Side-chain preferences of an antibody Fv against a Halieaceae nuclease

A tyrosine, set on a loop between nearby arginines, distinguished the site at which an antibody Fv was modelled against a nuclease from Halieaceae. All structures were predicted, and calculation, not experiment, decided whether a mutation strengthened, weakened or maintained binding.

Target sequence: MVSQQVASVRLPTGTDSPVQSVEATLELALASARNGLSALQASTTAIADTALDKPVHSASDYDLSGTVVRIADGDTLTLLDATNTQHKIRLHGIDTPERRQPYGNAAREALEALVAGQHIGVVVQDTDRYGRTVGTVYRNGLNVNLTLVEKGWAWWYERYARNDRELAQAQREARAARRGLWQDSHPIAPWEWRRLH

Starting Fv: VH: EVQLVQSGAEVKKPGESLKISCKGSGYDFEDYWIGWVRQMPGKGLEWMGYIFTDTSDTRYSEKFKVQVTISADKSISTAYLQWSSLKASDTAMYYCARASDLYDDGGPLDVWGQGTLVTVSS VL: DIVMTQTPLSLSVTPGQPASISCRSSQSLLDKYGYSLLHWYLQKPGQSPQLLIYEASNRYSGVPDRFSGSGSGTDFTLKISRVEAEDVGVYYCMQTLQDPDTFGQGTKVEIK

This is the structural model for those sequences.
């Protein structure tokens, strides 16, 4: 019987098994060649669409706020506050691929698309041994740390956020959907990469 | 490959100055601390201090803070340990080692240089 | 300063037998996330120290599984389930909870 008809479902070009394979291949292609740009463009567009003409007033909810003036990598940025003081922010609870690790540049670009030049708020969780701020970054109420994990550009860093159910769930969903870095058949966590390289 | 390569062995006389180097490669030098560890002949390991290579912030063990200067030149991925006036008691092996910046309270010294033997004798 | 005390200072082991080294800190090494910032190093003869165990119990990459670490707070143990000739050297514990970082005195392990 032909509704087994392979041809009608999701096919300009494939069959049932090839349809599943084509969908996975398209997802991989988007991540490997275009997904960094496509996902970043879609995320940027969605954020721009939700960023209303009105200013977002949220200064009282954050420990720090200011304008992003530098992005060092996918989990590190510098903000400039209202007193012209710079703060180097490490994004809490997540870890992004290193610069020389696969997807390192894509992770940096993802953070850049979300917050470069934008006004952000930070909820501080810690100050590291070296005096740097460790915090959760918000742009117009959007949790940037969580968004990076949801889109597959960051890992949930269990050591520092062991009980963070939202980050854990976001990572599971990103992995199941093979988003971003999860398209790699053998992804290596950045903390493992640092030990090996 | 992550590596720390130290300058070669030194033979010096008391009162002379000395600057030894530790060059990092294979990683983002500016994102890590470099620590210096002394090992006197036949003795254990002593942490001397470290430097955050991006900002040049330094921290010294009280024992060493007036005896050595730790510095870095991030443009060439190199940290330095320096004496203005060596003593015979400075004869030792000196290691540099990298400390991860991802630990809130400090990480292990995970990558070590090969060591620089400094001999100070008249 | 946090004082790190190792025992024994010297250990002579028949090949294939277990070895156990103790490290005690003068105060708790527990950070606010529940991890003990205690690390173990081996310095083989003529070599730089190498990281074996970090955060009390995690084997560093490439370290054989005959090495294990345990303990929390102030009392820590490094175990070698079966000592081999290549395990000869001086073992150090080190804390990184607070400045200054401090090492134990070292435990020399040799084959008899």
């Amino acid at each position: 019987m032909v509704s087994q008809q392979v041809a009608s479902v999701r096919l300009p070009t494939g069959t049932d098994s090839p349809v599943q394979s084509v969908e996975a291949t398209l997802e991989l292609a988007l991540a490997s060649a275009r997904n960094g740009l496509s996902a970043l463009q879609a995320s940027t567009t969605a954020i721009a669409d939700t960023a209303l003409d009105k200013p977002v007033h949220s200064a009282s909810d954050y420990d720090l706020s200011g304008t992003v003036v530098r992005i060092a990598d996918g989990d590190t940025l510098t903000l400039l506050d209202a007193t012209n003081t710079q703060h180097k922010i490490r994004l809490h609870g997540i870890d992004t691929p290193e610069r020389r690790q696969p997807y390192g540049n894509a992770a940096r670009e993802a953070l850049e698309a979300l917050v470069a030049g934008q006004h952000i708020g930070v909820v501080v969780q810690d100050t590291d041994r070296y005096g740097r701020t460790v915090g959760t970054v918000y742009r117009n109420g959007l949790n940037v740390n969580l968004t990076l994990v949801e889109k597959g550009w960051a890992w949930w860093y269990e050591r520092y956020a062991r009980n963070d159910r939202e980050l854990a769930q976001a990572q599971r969903e990103a992995r199941a959907a093979r988003r971003g870095l999860w398209q790699d058949s053998h992804p290596i966590a950045p903390w493992e990469w640092r030990r090996l390289h | 490959e992550v590596q720390l390569v130290q300058s070669g062995a030194e033979v010096k006389k008391p009162g002379e100055s000395l600057k030894i180097s530790c060059k990092g490669s294979g990683y983002d030098f500016e994102d890590y601390w470099i620590g210096w560890v002394r090992q006197m002949p036949g003795k254990g390991l002593e942490w001397m201090g470290y430097i955050f290579t991006d900002t040049s912030d330094t921290r010294y063990s009280e024992k060493f803070k007036v005896q050595v200067t730790i510095s870095a030149d991030k443009s060439i991925s190199t940290a330095y340990l320096q004496w203005s006036s060596l003593k015979a008691s400075d004869t030792a092996m000196y290691y540099c080692a990298r400390a991860s910046d991802l630990y809130d309270d400090g990480g292990p010294l995970d990558v070590w240089g090969q060591g620089t033997l400094v001999t100070v004798s008249s | 300063d946090i004082v790190m005390t190792q025992t024994p200072l010297s250990l002579s082991v028949t090949p294939g037998q277990p070895a156990s080294i103790s490290c005690r800190s003068s105060q708790s090494l527990l950070d606010k996330y529940g991890y003990s910032l205690l690390h173990w190093y081996l310095q083989k003869p003529g070599q730089s120290p190498q990281l074996l165990i970090y955060e009390a119990s995690n084997r560093y990459s490439g370290v054989p599984d005959r090495f294990s670490g345990s303990g929390s707070g102030t009392d820590f143990t490094l175990k070698i389930s079966r000592v081999e000739a290549e395990d000869v050297g001086v073992y150090y514990c080190m804390q990184t909870l607070q400045d200054p970082d401090t090492f134990g005195q070292g435990t020399k392990v040799e084959i008899k």

Residues were numbered sequentially along each chain, not by an antibody scheme. Antibody residues are marked heavy or light, and all others belong to the nuclease. Initially, heavy W33 rested against the loop tyrosine, Y130, while light D99 and light D101 formed salt bridges with R129. Heavy CDR3 and light CDR1 both met R159 and Y160. Each mutant was compared with its parent, the best design up to that point.

Heavy D104Y was favored by the calculation. The aspartate had contacted only Y160. The tyrosine still lay against Y160, but also reached V134 and H92, and hydrogen-bonded to H92 and the G93 backbone. Its main chain bonded to that of R129, although heavy R59 lost its own bond there. A ring tipped with a hydroxyl apparently suited this partly nonpolar, partly polar surface. This mutant became the parent.

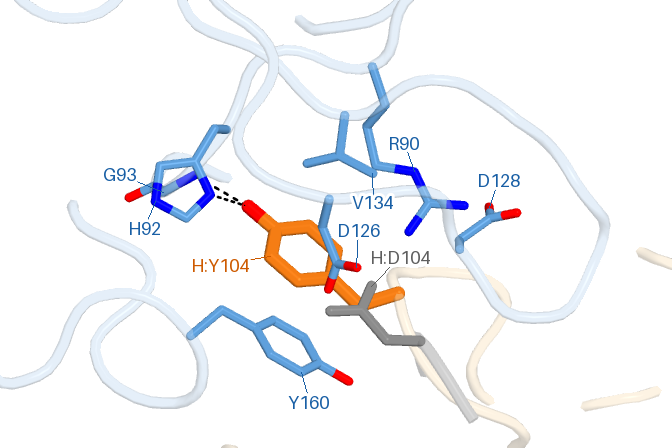
Heavy D104Y near H92, G93, V134 and Y160, with the old side chain gray, the new one orange and target residues blue. Throughout, dashed lines are the polar contacts of just the one model drawn; only those that persist from model to model count as bonds in the text.

Heavy W33M with light D99Q made no appreciable difference, and the parent was retained. Methionine took over the tryptophan's packing against Y130, while glutamine exchanged the R129 salt bridge for a hydrogen bond to its backbone. Gains and losses may have balanced.

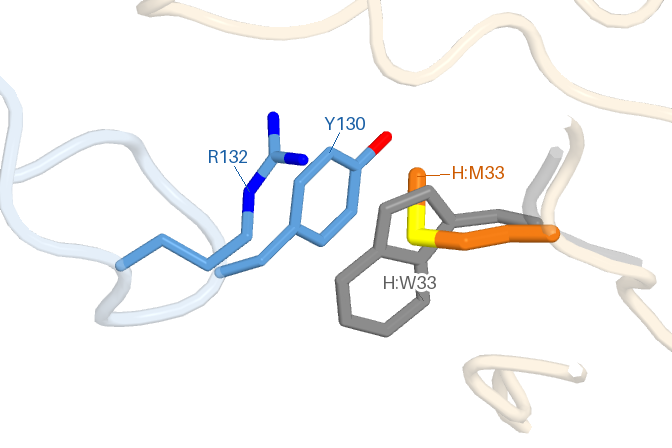
Heavy W33M beside Y130 and R132.

The calculation disfavored light Y33N. The tyrosine, in light CDR1, had hydrogen-bonded to D126 and leaned on Y160. Asparagine may have been too short to do both, but the mutant could not be placed reliably, so its contacts remained unknown.

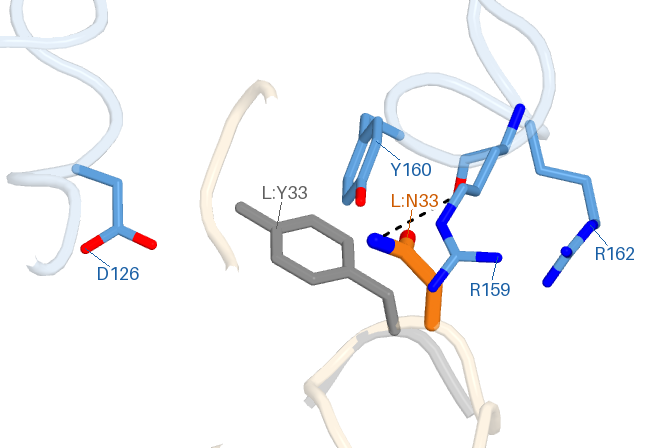
Light Y33N with D126, R159, Y160 and R162.

Heavy W33E and heavy S100P were favored together, and both were carried forward. The glutamate only grazed Y130, where tryptophan had packed, and neither serine nor proline made steady contact with the target. Nearby, heavy D101 gained a salt bridge to R132, heavy Y103 moved from Y157 to R132, and heavy Y104 reached Y157 while losing its backbone bond to R129. Proline may have restrained heavy CDR3, and glutamate may have suited the basic surroundings, but their contributions could not be separated.

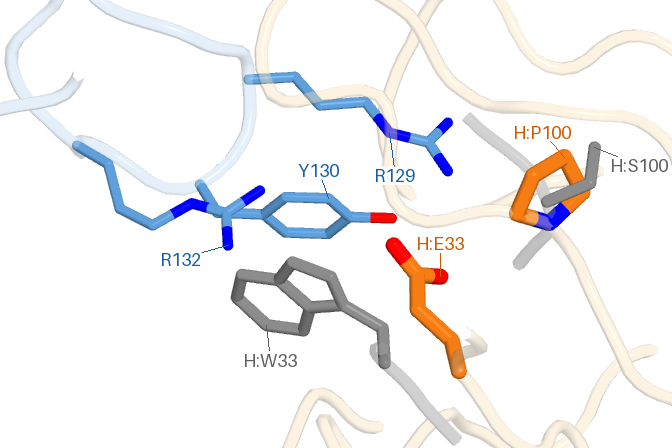
Heavy W33E and heavy S100P with R129, Y130 and R132.

Light D99L was favored and supplied the next parent. By this stage the aspartate, in light CDR3, scarcely reached R129, whereas leucine settled against Y130. A marginal charged contact had probably been traded for more useful nonpolar packing.

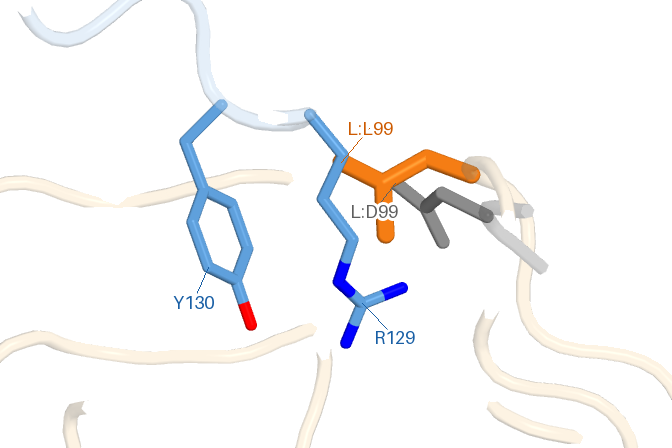
Light D99L beside R129 and Y130.

Combining heavy D54I with heavy Y103F was strongly disfavored. Isoleucine lay against A72 in place of the aspartate's salt bridge to K88. The tyrosine had spanned K88, R90, R132 and V134, whereas phenylalanine met R90 and Y157 in a shifted complex. Loss of the charge, the hydroxyl or both could have been responsible.

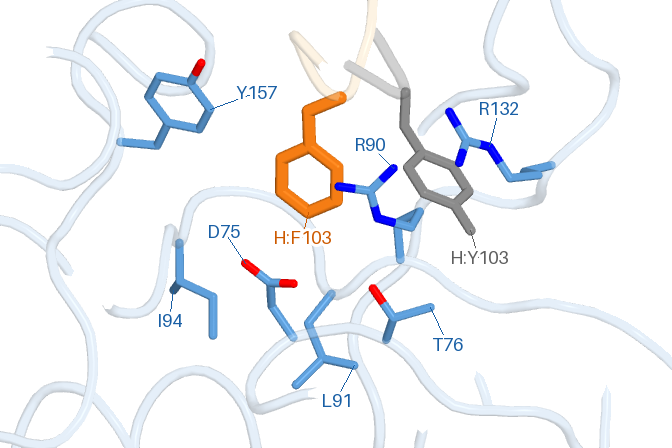
Heavy Y103F among T76, R90, R132 and Y157.

The calculation strongly disfavored heavy Y50R with heavy Y104E. Heavy Y50 had rested on Y130, and heavy Y104 had engaged H92, G93, V134, Y157 and Y160. Neither charged replacement kept a steady contact, and the Fv moved, suggesting that it had lost support at both patches.

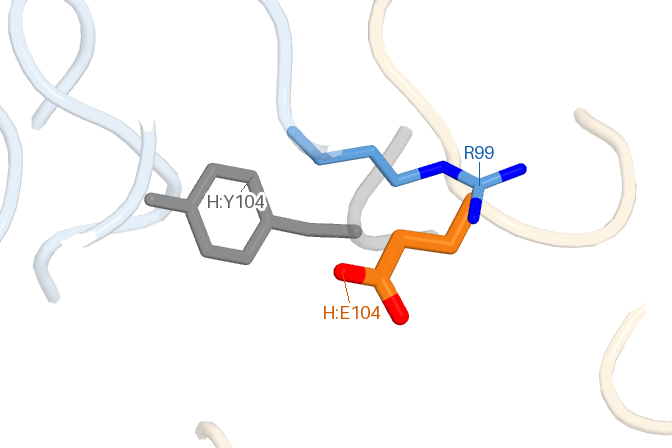
Heavy Y104E with R99, the old binder superimposed on the new pose.

Heavy E30W with heavy Y104L was also strongly disfavored. Tryptophan lay against R99 but could not preserve the glutamate's salt bridge. Leucine kept V134 and Y160, but left H92 and G93 for the acidic D126 and D128, presumably poor partners for a hydrocarbon. The complex rearranged, with heavy Y103 leaving R132 to take up the vacated hydrogen bonds.

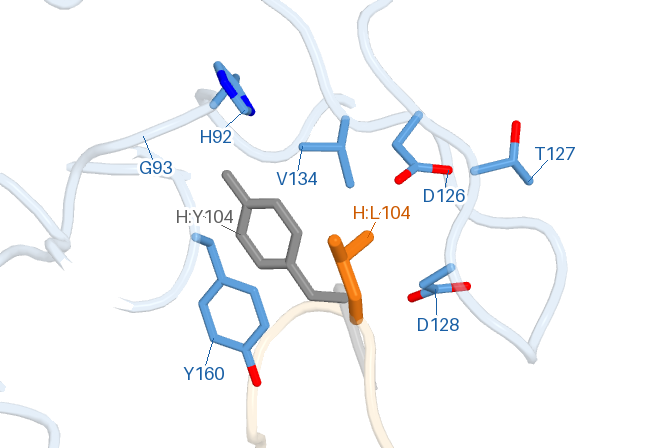
Heavy Y104L with H92, D126, D128, V134 and Y160.

Pairing heavy Y32F with heavy Y104E was disfavored. Either ring at heavy position 32 merely brushed R194 and H197. The glutamate, however, lay close to the like charge of D126 in an altered pose, and light Y33 lost its hydrogen bond to that residue. Repulsion was a plausible cause, although this pair did not isolate it.

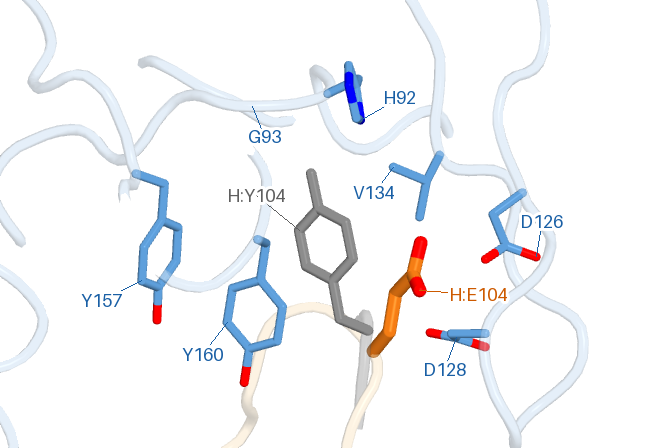
Heavy Y104E with H92, D126, D128 and V134.

The single mutation heavy Y103L was strongly disfavored. Leucine retained R90 but exchanged K88, R132 and V134 for Y157 and Y160. As the Fv shifted, heavy Y104 lost its packing with Y157, and heavy D105 with Y160. The tyrosine thus appeared to help position its neighbours as well as make its own contacts.

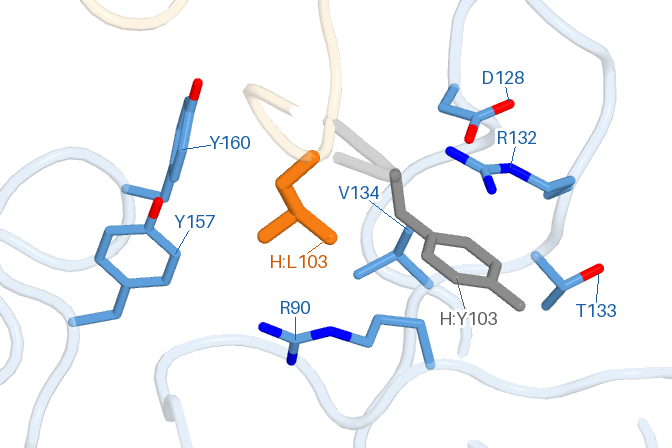
Heavy Y103L among R90, R132, V134, Y157 and Y160.

Heavy F52E with heavy Y103K was disfavored by the calculation. Glutamate stayed against Y130 and replaced the ring's packing on R132 with a salt bridge. Lysine paired with D75, D95 and E98, but approached the positive R194. The Fv was displaced, and existing salt bridges to K88, R132 and R159 broke, which may have outweighed the new ones.

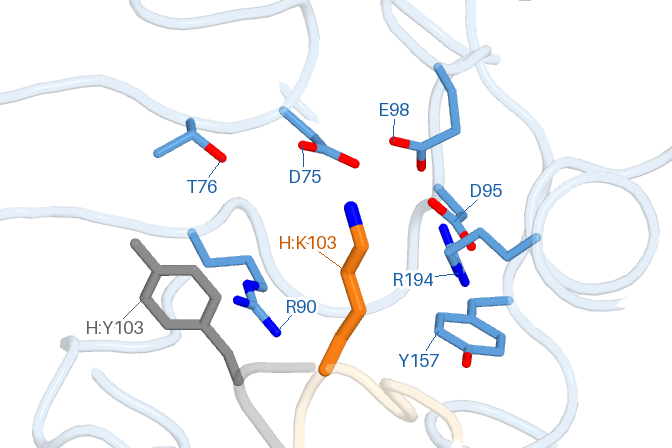
Heavy Y103K with D75, D95, E98 and R194.

Heavy R59M was essentially neutral and was not carried forward. Methionine preserved the arginine's packing against Y130 without its hydrogen bond to the Y130 backbone, suggesting that this bond contributed little.

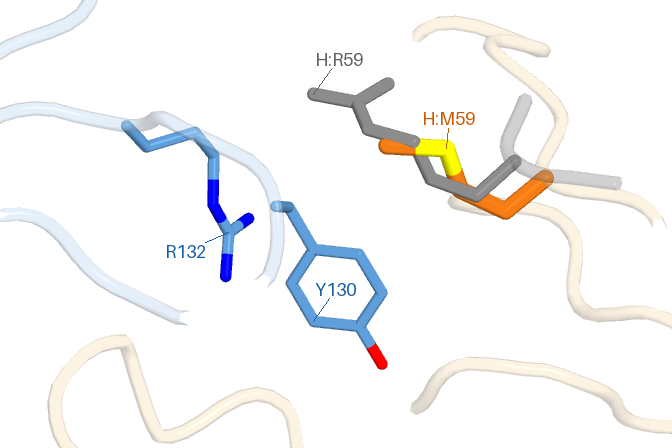
Heavy R59M beside Y130 and R132.

The mutant carrying heavy D101S and heavy Y104I was strongly disfavored. Serine gave up the R132 salt bridge and found no lasting partner. Isoleucine lost the tyrosine's bonds to H92 and G93, lying instead against D126, D128 and Y160 in a shifted pose. Both losses may have contributed.

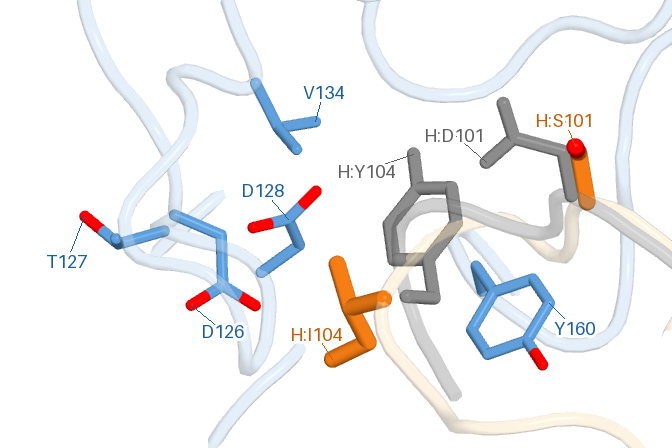
Heavy Y104I and heavy D101S with D126, D128 and Y160, the old binder superimposed on the new pose.

Heavy Y104I alone was disfavored. Isoleucine kept V134 and Y160 and made a backbone bond to R129, but lost H92, G93 and Y157. Heavy Y103 moved from R132 to H92, evidently without compensating. The milder penalty than in the preceding pair implied that heavy D101 was useful, at least in this background.

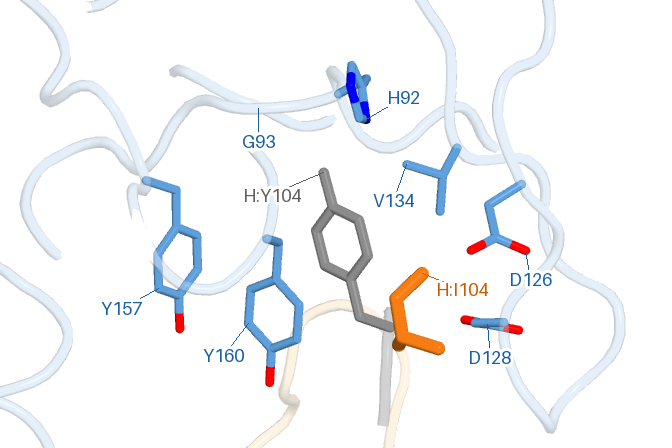
Heavy Y104I with H92, G93, V134, Y157 and Y160.

The calculation strongly disfavored heavy Y103F with heavy Y104D. Phenylalanine moved onto the surface vacated by heavy Y104, but had no hydroxyl to offer H92 or G93. The aspartate sat near D126, probably with some repulsion, while light K32 lost its packing and light Y33 its hydrogen bond there.

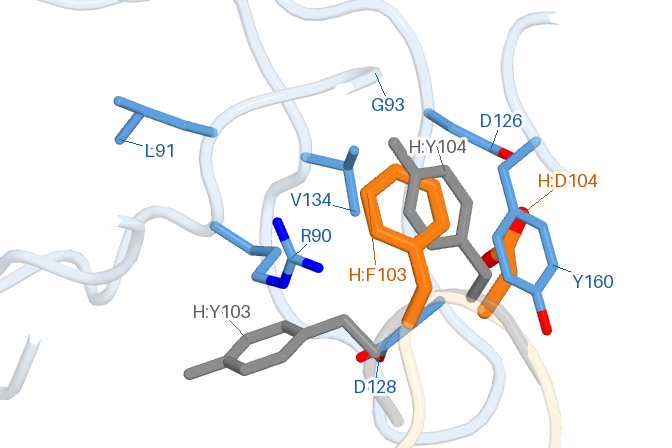
Heavy Y103F and heavy Y104D with R90, G93, D126, V134 and Y160.

Heavy F52Q, in heavy CDR2, was strongly disfavored. Phenylalanine had lain against both Y130 and R132, whereas glutamine hardly reached Y130. The Fv moved, separating heavy D54 from K88 and heavy Y103 from R132 and V134. Contact with both loop residues, which glutamate had kept in the earlier double mutant, may have mattered here.

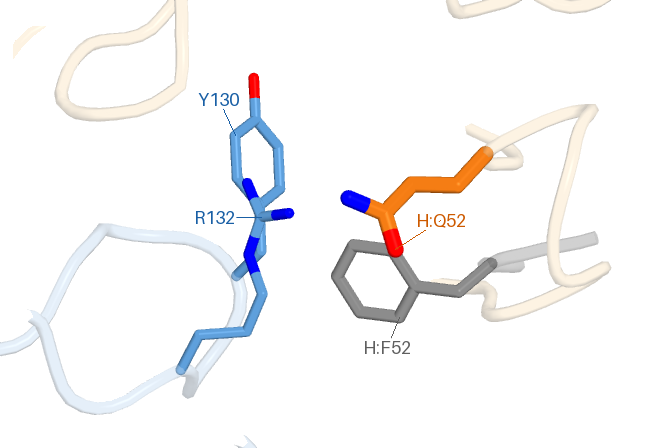
Heavy F52Q beside Y130 and R132.

Light L99W was strongly disfavored as well. The leucine's contact with Y130 disappeared, and tryptophan only skimmed R129. In the altered pose, heavy CDR3 lost its packing against R132 and rearranged around Y157 and Y160. The indole was probably too bulky for the space that leucine had occupied.

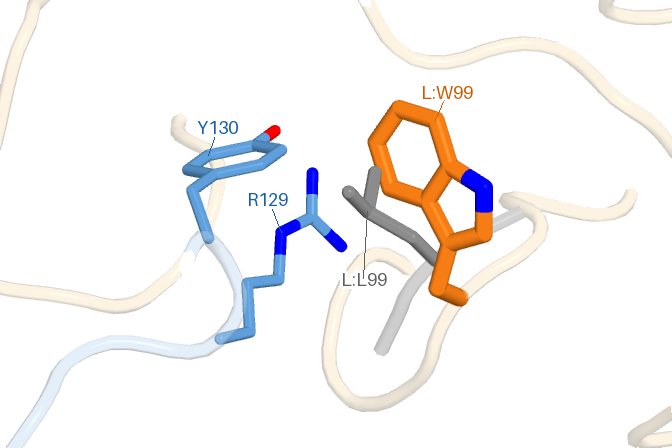
Light L99W beside R129 and Y130.

The best design overall carried heavy W33E, heavy S100P, heavy D104Y and light D99L. The calculation favored it strongly over the starting Fv, and its interface was predicted with confidence.

Final Fv: VH: EVQLVQSGAEVKKPGESLKISCKGSGYDFEDYEIGWVRQMPGKGLEWMGYIFTDTSDTRYSEKFKVQVTISADKSISTAYLQWSSLKASDTAMYYCARAPDLYYDGGPLDVWGQGTLVTVSS VL: DIVMTQTPLSLSVTPGQPASISCRSSQSLLDKYGYSLLHWYLQKPGQSPQLLIYEASNRYSGVPDRFSGSGSGTDFTLKISRVEAEDVGVYYCMQTLQLPDTFGQGTKVEIK

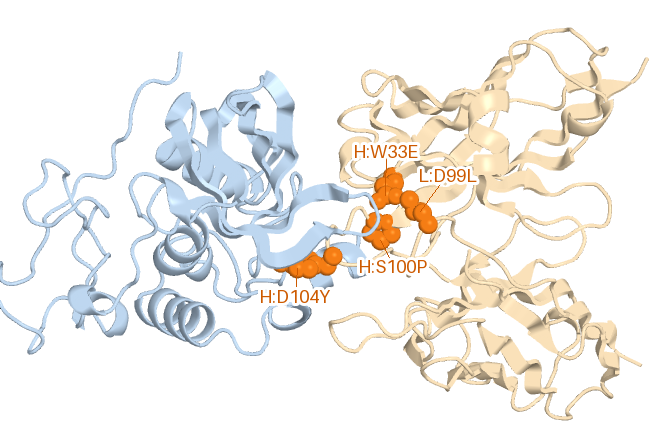
The final complex, with the target pale blue, the binder pale orange and side chains that differ from the start as orange spheres.

Taken together, the predictions favored an interface built on adjacent tyrosines in heavy CDR3. Heavy Y104 combined packing against V134, Y157 and Y160 with hydrogen bonds to H92 and G93, while heavy Y103 lay across K88, R90, R132 and V134. Around Y130, they favored an aromatic ring at heavy position 52 and a medium-sized nonpolar side chain at light position 99. Heavy Y50 and heavy E33 also met Y130 in the final model, although the glutamate was assessed only alongside heavy P100. Heavy position 59 accepted either arginine or methionine.

Around this core, the favored models kept light Y33 against D126 and Y160, and matched basic target residues with acids: heavy D54 with K88, heavy D101 with R132 and heavy D105 with R159. The predictions argued against aliphatic or acidic side chains at heavy position 104, replacement of heavy Y103, excess bulk at light position 99, and new salt bridges gained at the expense of aromatic packing.